Side-chain swaps in a nanobody against an archaeal acyl-CoA thioesterase

How does a binder cover greasy side chains while satisfying the polar groups around them? This site on an archaeal acyl-CoA thioesterase mixes aromatic and aliphatic residues with charges and loop backbone. Burying carbon is generally favorable, but a polar group stripped of water needs a new partner.

Target sequence: MQSHFMNEFVYKYRVAWVDTDALGVMHFSNYFRICERTEEEFMRAIGLSFDPSHKVSLPRVKAECTFKYPLRYNDEAIITMKLKEIGRKHMKYSFEIKNASNDIISASCEIVVVAINDQFKSIELPNELIYKIKSFFNEN

Starting nanobody: QLQLVESGGGLVQAGGSMRLSCAASGTSDIVLMGWHRQAPGKQRELVAKILDEATYYMDSVKGRFTISRDNTKNTVYLQMNSLKVEDTAVYYCAATLDDDTATRYWGQGTQVTVSS

Predicted starting complex, target first:
């Protein structure tokens, strides 16, 4: 049985001065940071954010972006996160980053995270996380 | 048994506002609540859903509708602003329990009619 992930999580971010280079455009490295911010905000929203007793970490093991059009200081970006893959030990997210004022796609990105324990060994994703992720992103 | 009871529907003029409520009762660990709608001659479609604080909206209602969930009452709301005639439909409350069966529970629906 294959799951179809049709839903999305949307985050809005206004490009700050610190995000830009000398020409006033968003430095390529900060595209990864707003993708991370988007995932972090989603995790907070579903109650799975920071917990000091947490025995599971979700480090990023792969991140890529294709840059299509610059974002500039004070642009409002709309970041649309979708679930591409979820396995026993990993998740893959895609991100579409768009300028809110003109609808131009600025970048398309993908990030892969894996679950690890405090000894940096890969482990299975917690069942609660899997269930909440699938429930949110599955088409109803 | 989980029971979902909708309220708040009715007749409203285009451009108006309306708030739907859905109270869940019974023993349950509800993880997801949402609203679907079915217009005459159309299939039921997802309008909005909420899991804790994470929300999703269909494109045609973004910026006009707001889904929210009341604290400890297992109650979900749909605030509908700037209503259009095409929003006319029966609106159904839906809930998913905290398990992996993907079973969805439905209310009986409430009619929303937007007149021009």
């Amino acid at each position: 049985m294959q799951s179809h992930f049709m839903n999305e999580f949307v985050y809005k971010y206004r490009v700050a001065w610190v995000d830009t280079d000398a020409l006033g455009v968003m430095h390529f490295s900060n595209y990864f940071r707003i993708c991370e911010r988007t995932e972090e905000e989603f995790m907070r929203a579903i109650g799975l954010s920071f917990d000091p007793s947490h025995k599971v970490s979700l480090p990023r093991v792969k991140a890529e972006c294709t840059f299509k059009y610059p974002l500039r200081y004070n642009d409002e970006a709309i970041i649309t996160m979708k679930l591409k893959e979820i396995g026993r030990k990993h998740m893959k997210y895609s991100f579409e980053i768009k300028n809110a004022s003109n609808d131009i796609i600025s970048a398309s990105c993908e990030i892969v995270v894996v679950a690890i324990n405090d000894q940096f060994k890969s482990i299975e994703l917690p069942n609660e996380l899997i269930y909440k992720i699938k429930s949110f992103f599955n088409e109803n | 048994q989980l029971q979902l009871v909708e309220s708040g529907g009715g007749l409203v003029q285009a451009g108006g506002s309306m708030r739907l409520s859905c109270a869940a009762s019974g023993t349950s660990d509800i993880v997801l609540m949402g609203w679907h709608r079915q217009a005459p001659g159309k299939q039921r479609e997802l309008v909005a859903k909420i899991l804790d604080e994470a929300t999703y909206y269909m494109d045609s209602v973004k910026g006009r509708f707001t889904i929210s969930r009341d604290n400890t009452k297992n109650t979900v709301y749909l605030q509908m602003n700037s209503l259009k005639v095409e929003d006319t439909a029966v609106y159904y409350c839906a809930a998913t329990l905290d398990d992996d069966t993907a079973t969805r529970y439905w209310g009986q629906g409430t009619q929303v009619t937007v007149s021009s």

All structures and effects on binding here are computed, and none is measured in a laboratory. Each round makes one or more swaps in the template, the best design so far. Swapped residues always belong to the binder, and numbering runs sequentially along each chain rather than by an antibody scheme.

1. Should we expect K49Q/T96W to boost binding? Lys49 in CDR2 rests against target Asn7 and Phe136 and hydrogen-bonds to the backbone of Ser135, Phe136 and Asn138. Binder Thr96 has no steady partner. Result: No, expect a steep decline. The variant cannot be placed reliably. Losing lysine's backbone bonds may be responsible, but so may the bulky tryptophan.

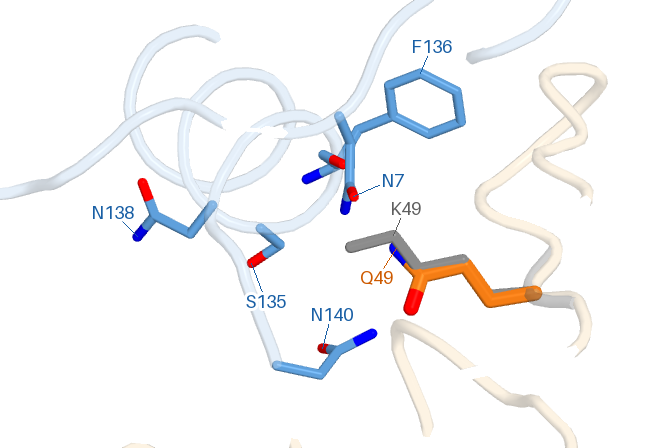
K49Q laid onto the earlier pose near target Asn7, Ser135, Phe136 and Asn138, with the old side chain gray, the new one orange and target residues blue. Only one of the repeated predictions is pictured each time, with dashes for its possible hydrogen bonds; the text goes by what most predictions agree on, which may be fewer bonds.

2. Is Y56R predicted to be a stronger or weaker binder than the template? Tyr56 in CDR2 lies against target Asn7, Glu8 and Phe136. Result: Weaker, by prediction. No trustworthy pose emerges, so contacts cannot tell us why.

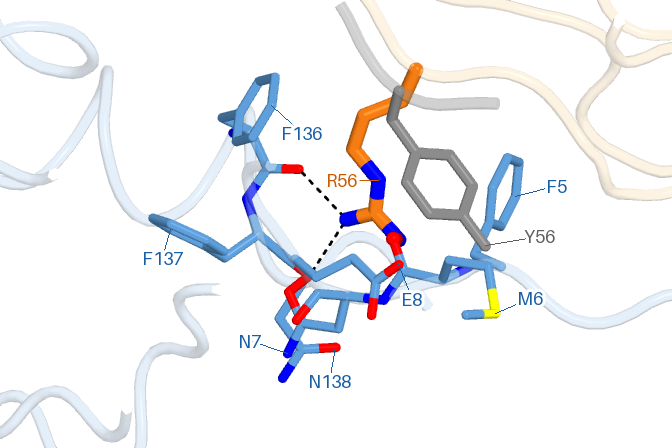
Y56R with target Phe5 to Glu8 and Phe136 to Asn138.

3. What does K49H/D100S do to affinity? Lys49 bonds to the target backbone, while Asp100 in CDR3 only grazes target Tyr131. Result: It sharply reduces predicted affinity. The binding arrangement is again uncertain. Both variants lacking Lys49 fare badly, suggesting that its reach and charge matter, though neither isolates it.

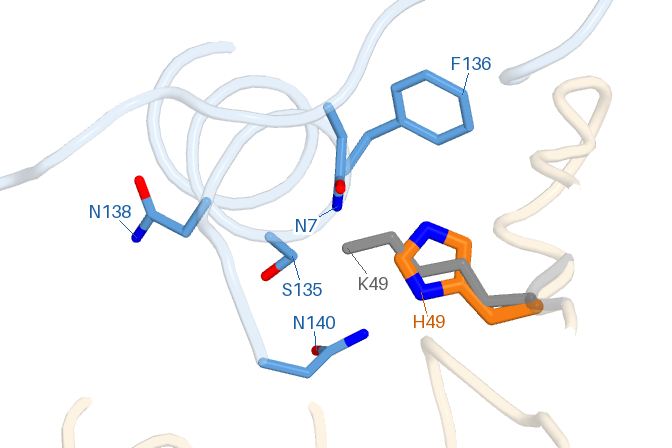
K49H laid onto the earlier pose near target Asn7, Ser135, Phe136 and Asn138.

4. Would you expect a boost from V31L/D98P? Val31 in CDR1 touches target Lys132, and Asp98 in CDR3 brushes target Tyr131. Result: Yes, a boost is predicted, and this becomes the template. Leu31 keeps the lysine contact, and both new residues settle against the tyrosine. Nonpolar cover for that ring plausibly helps, though the credit cannot be divided.

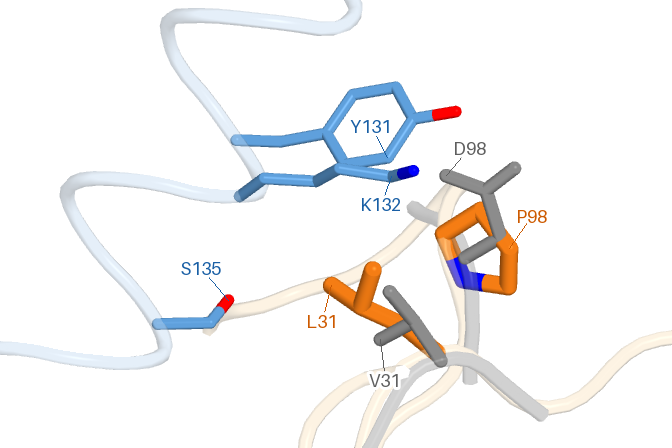
V31L/D98P with target Tyr131, Lys132 and Ser135.

5. On this template, is Y56R stronger or weaker? Tyr56 still meets target Asn7, Glu8 and Phe136. Result: Much weaker in the model. Arginine contacts target Phe5, Asn7, Phe136 and Phe137 and bonds to nearby backbone. However, binder Asp52 loses its salt bridge to target Lys132, and binder Ala54 leaves target Phe42. The new bonds seem to cost a good fit elsewhere.

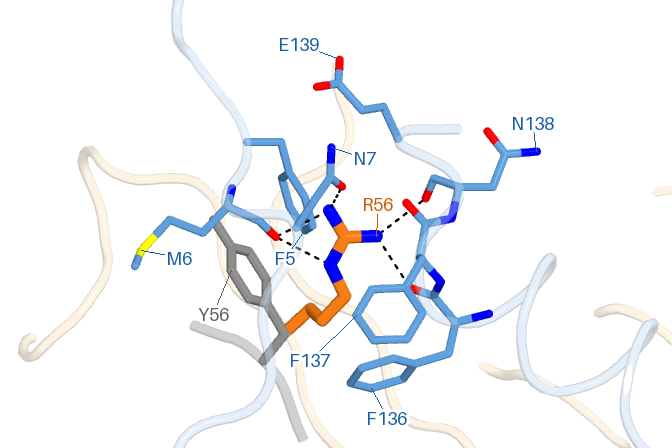
Y56R with target Phe5 to Asn7 and Phe136 to Glu139.

6. What happens to affinity with Y56I/T101A? Tyr56 has the same partners, and Thr101 in CDR3 leans on target Tyr131. Result: Computed affinity falls a long way. Ile56 keeps target Asn7 and Phe136 but loses Glu8, and Ala101 merely skims target Ser135. The salt bridge and the contact with target Phe42 vanish again, suggesting that CDR2 shifts.

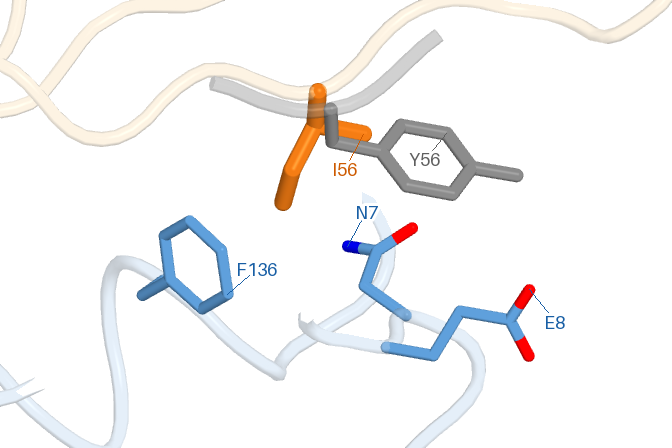
Y56I with target Asn7, Glu8 and Phe136.

7. Should we expect D52E/E53K to improve binding? Asp52 touches target Ile46 and pairs with Lys132, while binder Glu53 rests on target Ala45, their backbones hydrogen-bonded. Result: Yes, a gain is expected, and both swaps carry forward. The contacts stay the same and do not explain it. Glutamate's longer reach or the altered charge might contribute.

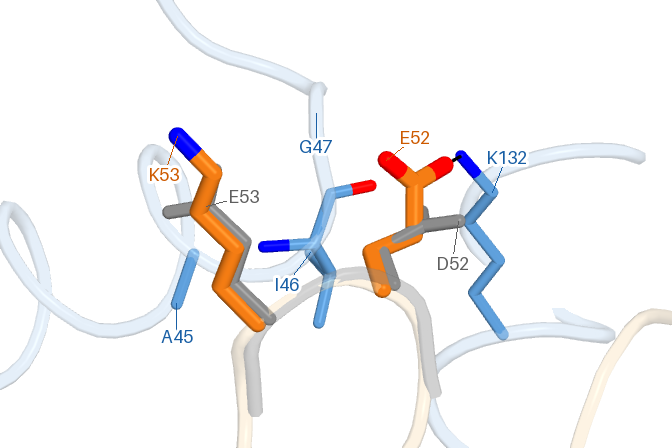
D52E/E53K with target Ala45, Ile46, Gly47 and Lys132.

8. Is L32I/Y56L predicted to bind more or less tightly than the template? Leu32 in CDR1 hardly reaches target Ser135, and binder Tyr56 covers target Asn7, Glu8 and Phe136. Result: Far less tightly, by prediction. Ile32 sits against the serine and Leu56 retains tyrosine's partners, yet binder Ala54 loses target Phe9 and Phe42. That lost burial may be the cost.

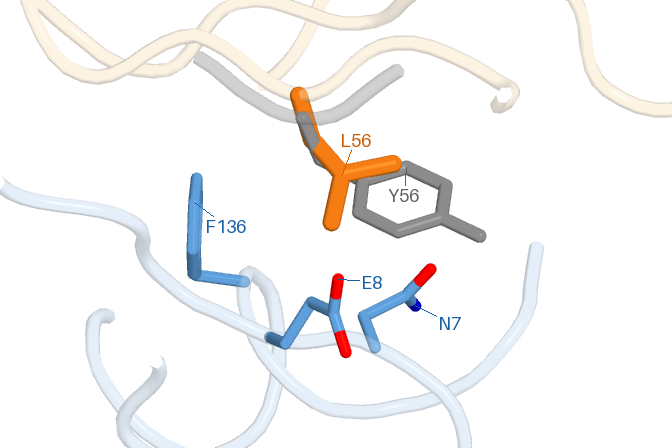
Y56L with target Asn7, Glu8 and Phe136.

9. How does A54L affect affinity? Ala54 in CDR2 nestles among target Phe9, Phe42 and Phe136. Result: It greatly reduces modelled affinity. Leucine adds target Ala45 and Ile46, but binder Lys49, Leu51 and Tyr56 lose target Asn7, Phe136 and Glu8, respectively. The hollow is probably too shallow, so a larger side chain props its neighbors away.

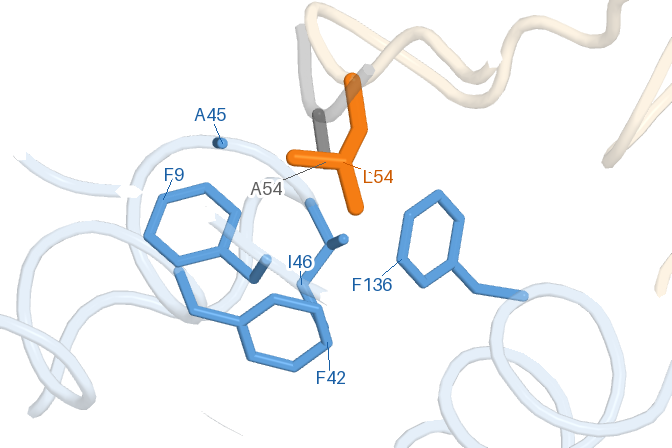
A54L with target Phe9, Phe42, Ala45, Ile46 and Phe136.

10. Should we expect Y56A to boost binding? It removes the ring lying on target Asn7, Glu8 and Phe136. Result: Yes, a boost is predicted, and Ala56 joins the template. Alanine touches target Phe5 and Phe136. Binder Leu46 and Lys49 also gain Phe5, and Lys49 hydrogen-bonds to target Asn7 while giving up Ser135. Binder Asp59 no longer sits near the like charge of target Glu8. The small side chain apparently makes room for the target's N-terminal loop.

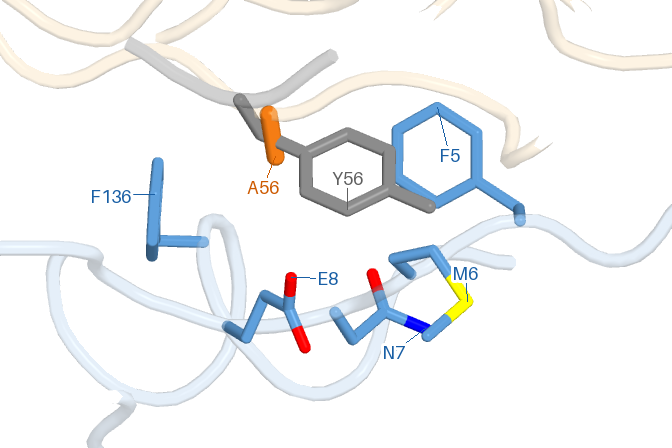
Y56A with target Phe5 to Glu8 and Phe136.

11. Is A54W stronger or weaker than the template? Alanine's methyl group meets target Phe9, Phe42 and Phe136. Result: Much weaker, as computed. There is no dependable pose to inspect. As with leucine, crowding is the likely cause, however well an aromatic ring matches the surrounding chemistry.

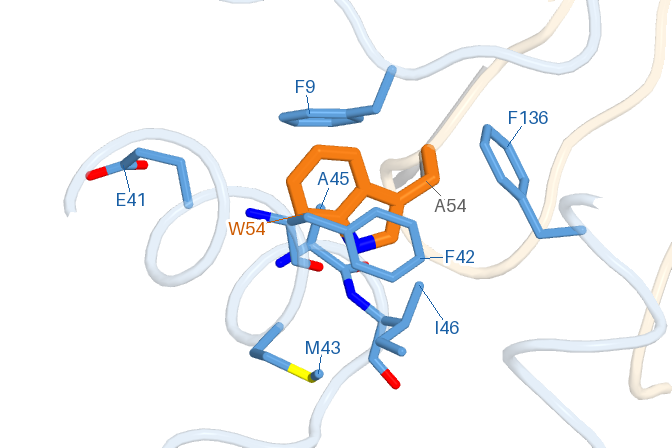
A54W laid onto the earlier pose near target Phe9, Phe42, Ile46 and Phe136.

12. What does L32N/A56V do to affinity? Leu32 brushes target Ser135, and binder Ala56 touches target Phe5 and Phe136. Result: Predicted affinity drops steeply. Asn32 hydrogen-bonds to the serine, and Val56 meets target Asn7 and Phe136, but binder positions 46, 49 and 56 all lose target Phe5. Even valine may crowd that loop, although its effect is not isolated.

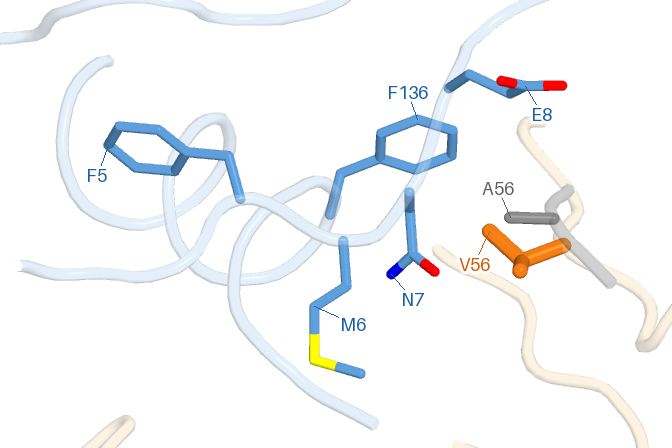
A56V with target Phe5 to Glu8 and Phe136.

13. Is A56Y/M58D expected to strengthen binding? Ala56 lies on target Phe5 and Phe136, and Met58 in CDR2 on target Ser3. Result: No, expect a decline. Tyr56 resumes its earlier contacts, and Asp58 finds no steady partner. Packing around target Phe5 is lost and binder Asp59 again approaches target Glu8, which probably undoes alanine's benefit.

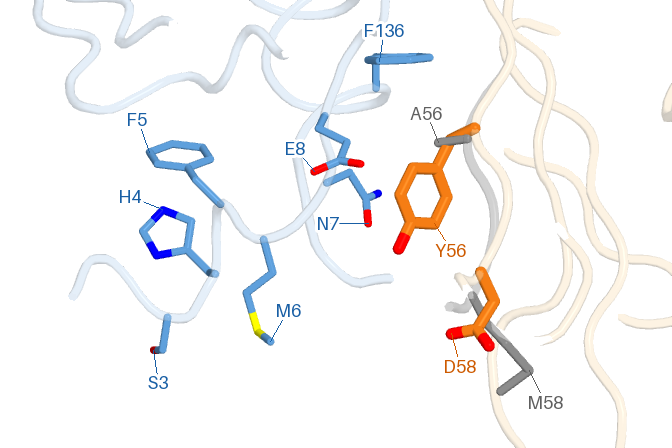
A56Y/M58D with target Ser3 to Glu8 and Phe136.

14. Which is predicted to bind more strongly, A56V/Y57D or the template? Ala56 contacts target Phe5 and Phe136, and binder Tyr57 shares a backbone hydrogen bond with target Met6. Result: The template, by a wide predicted margin. Val56 again trades target Phe5 for Asn7, and Asp57 loses the backbone bond. Either swap could loosen the hold on this loop.

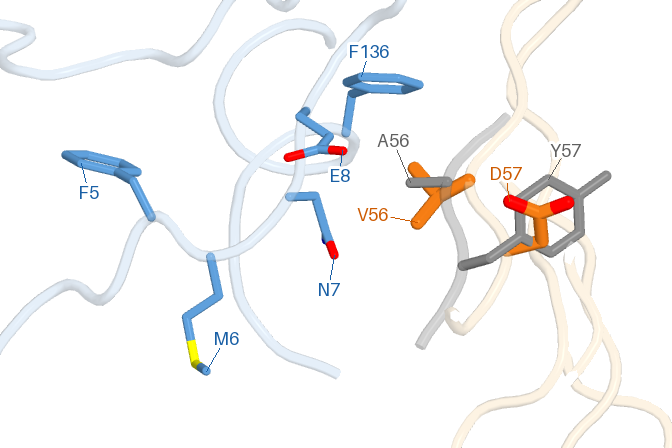
A56V/Y57D with target Phe5 to Glu8 and Phe136.

15. What does M58D alone do to affinity? Met58 rests against target Ser3. Result: It reduces expected affinity. Asp58 now touches target Phe5, while binder Leu46, Lys49 and Ala56 lose that ring. A carboxylate is presumably a poor substitute for their nonpolar surfaces.

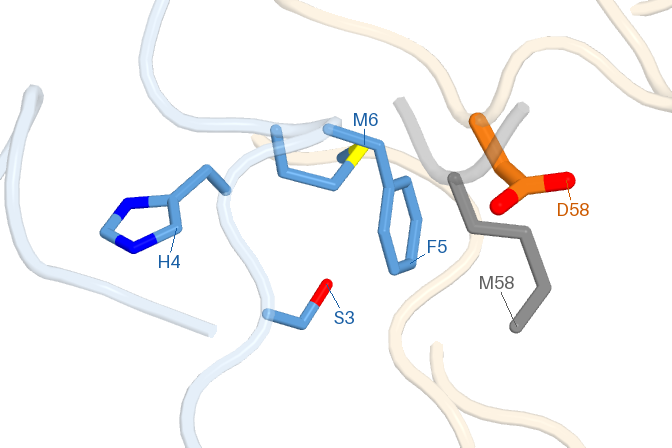
M58D with target Ser3, His4, Phe5 and Met6.

16. Would you expect P98Y to boost binding? In this template, Pro98 only grazes target Tyr131. Result: No, expect about the same binding, so proline stays. Tyr98 reaches target Lys132, and binder Leu32 and Lys49 engage target Ser135. These additions bring no evident benefit, suggesting a tolerant position.

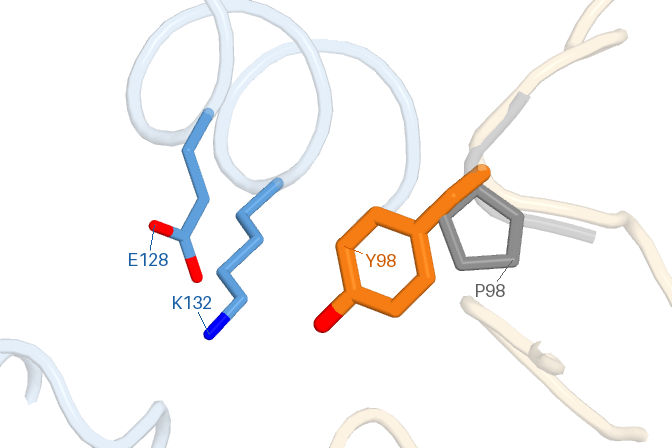
P98Y with target Glu128 and Lys132.

17. Is L31V/L51V stronger or weaker than the template? Leu31 covers target Tyr131 and Lys132, and Leu51 in CDR2 sits among target Ile46, Lys132 and Phe136. Result: Weaker in the prediction. Val31 loses the tyrosine. Val51 keeps its partners and adds target Ser135, but binder Ala54 loses target Phe9. Shorter reach at either position may be to blame.

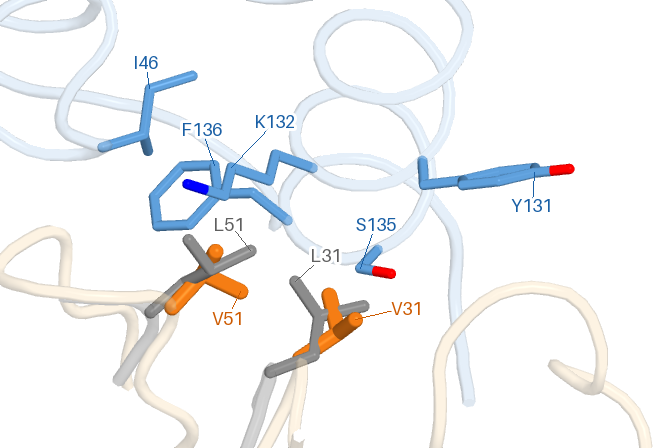
L31V/L51V with target Ile46, Tyr131, Lys132, Ser135 and Phe136.

18. What does L51F do to affinity? Leu51 contacts target Ile46, Lys132 and Phe136. Result: It sharply lowers computed affinity. The ring keeps those partners and adds target Ser135, but binder Glu52 loses its salt bridge and Ala54 leaves target Phe42. The extra bulk probably displaces CDR2.

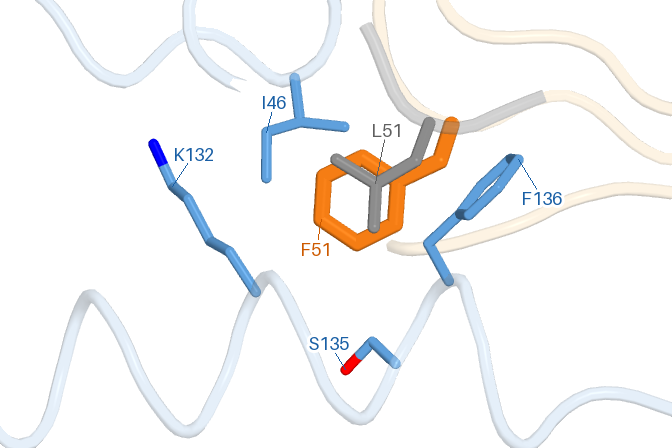
L51F with target Ile46, Lys132, Ser135 and Phe136.

The best design is the template from round 10, carrying V31L/D52E/E53K/Y56A/D98P. It is predicted to bind far better than the start, with a confidently modelled interface.

Final sequence: QLQLVESGGGLVQAGGSMRLSCAASGTSDILLMGWHRQAPGKQRELVAKILEKATAYMDSVKGRFTISRDNTKNTVYLQMNSLKVEDTAVYYCAATLPDDTATRYWGQGTQVTVSS

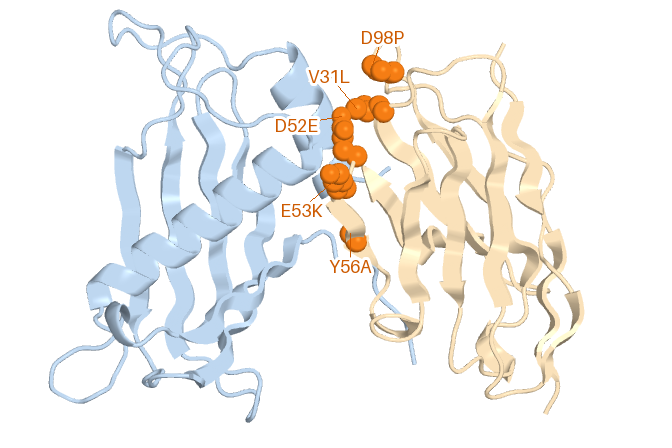
The final complex, with the target pale blue, the binder pale orange and side chains that differ from the start as orange spheres.

So what does this target want? The predictions favor a closely fitted CDR2 around target Phe136: lysine at 49 to reach the backbone, a medium aliphatic leucine at 51, and alanines at 54 and 56. Ala54 fits among the target's phenylalanines, while Ala56 appears to admit target Phe5, with binder residues 57 to 60 holding the adjoining loop.

Around that core, the favored design covers target Tyr131 with binder Leu31 and Thr101, and forms salt bridges from binder Glu52 and Lys62 to target Lys132 and Glu8. The predictions argue against bulk at 54, phenylalanine at 51, arginine at 56 and aspartate at 58. Replacing Lys49 or putting branched side chains at 56 also looks unfavorable, though only paired swaps support this. Above all, the predictions favor preserving the fit of the whole loop over adding contacts at one position.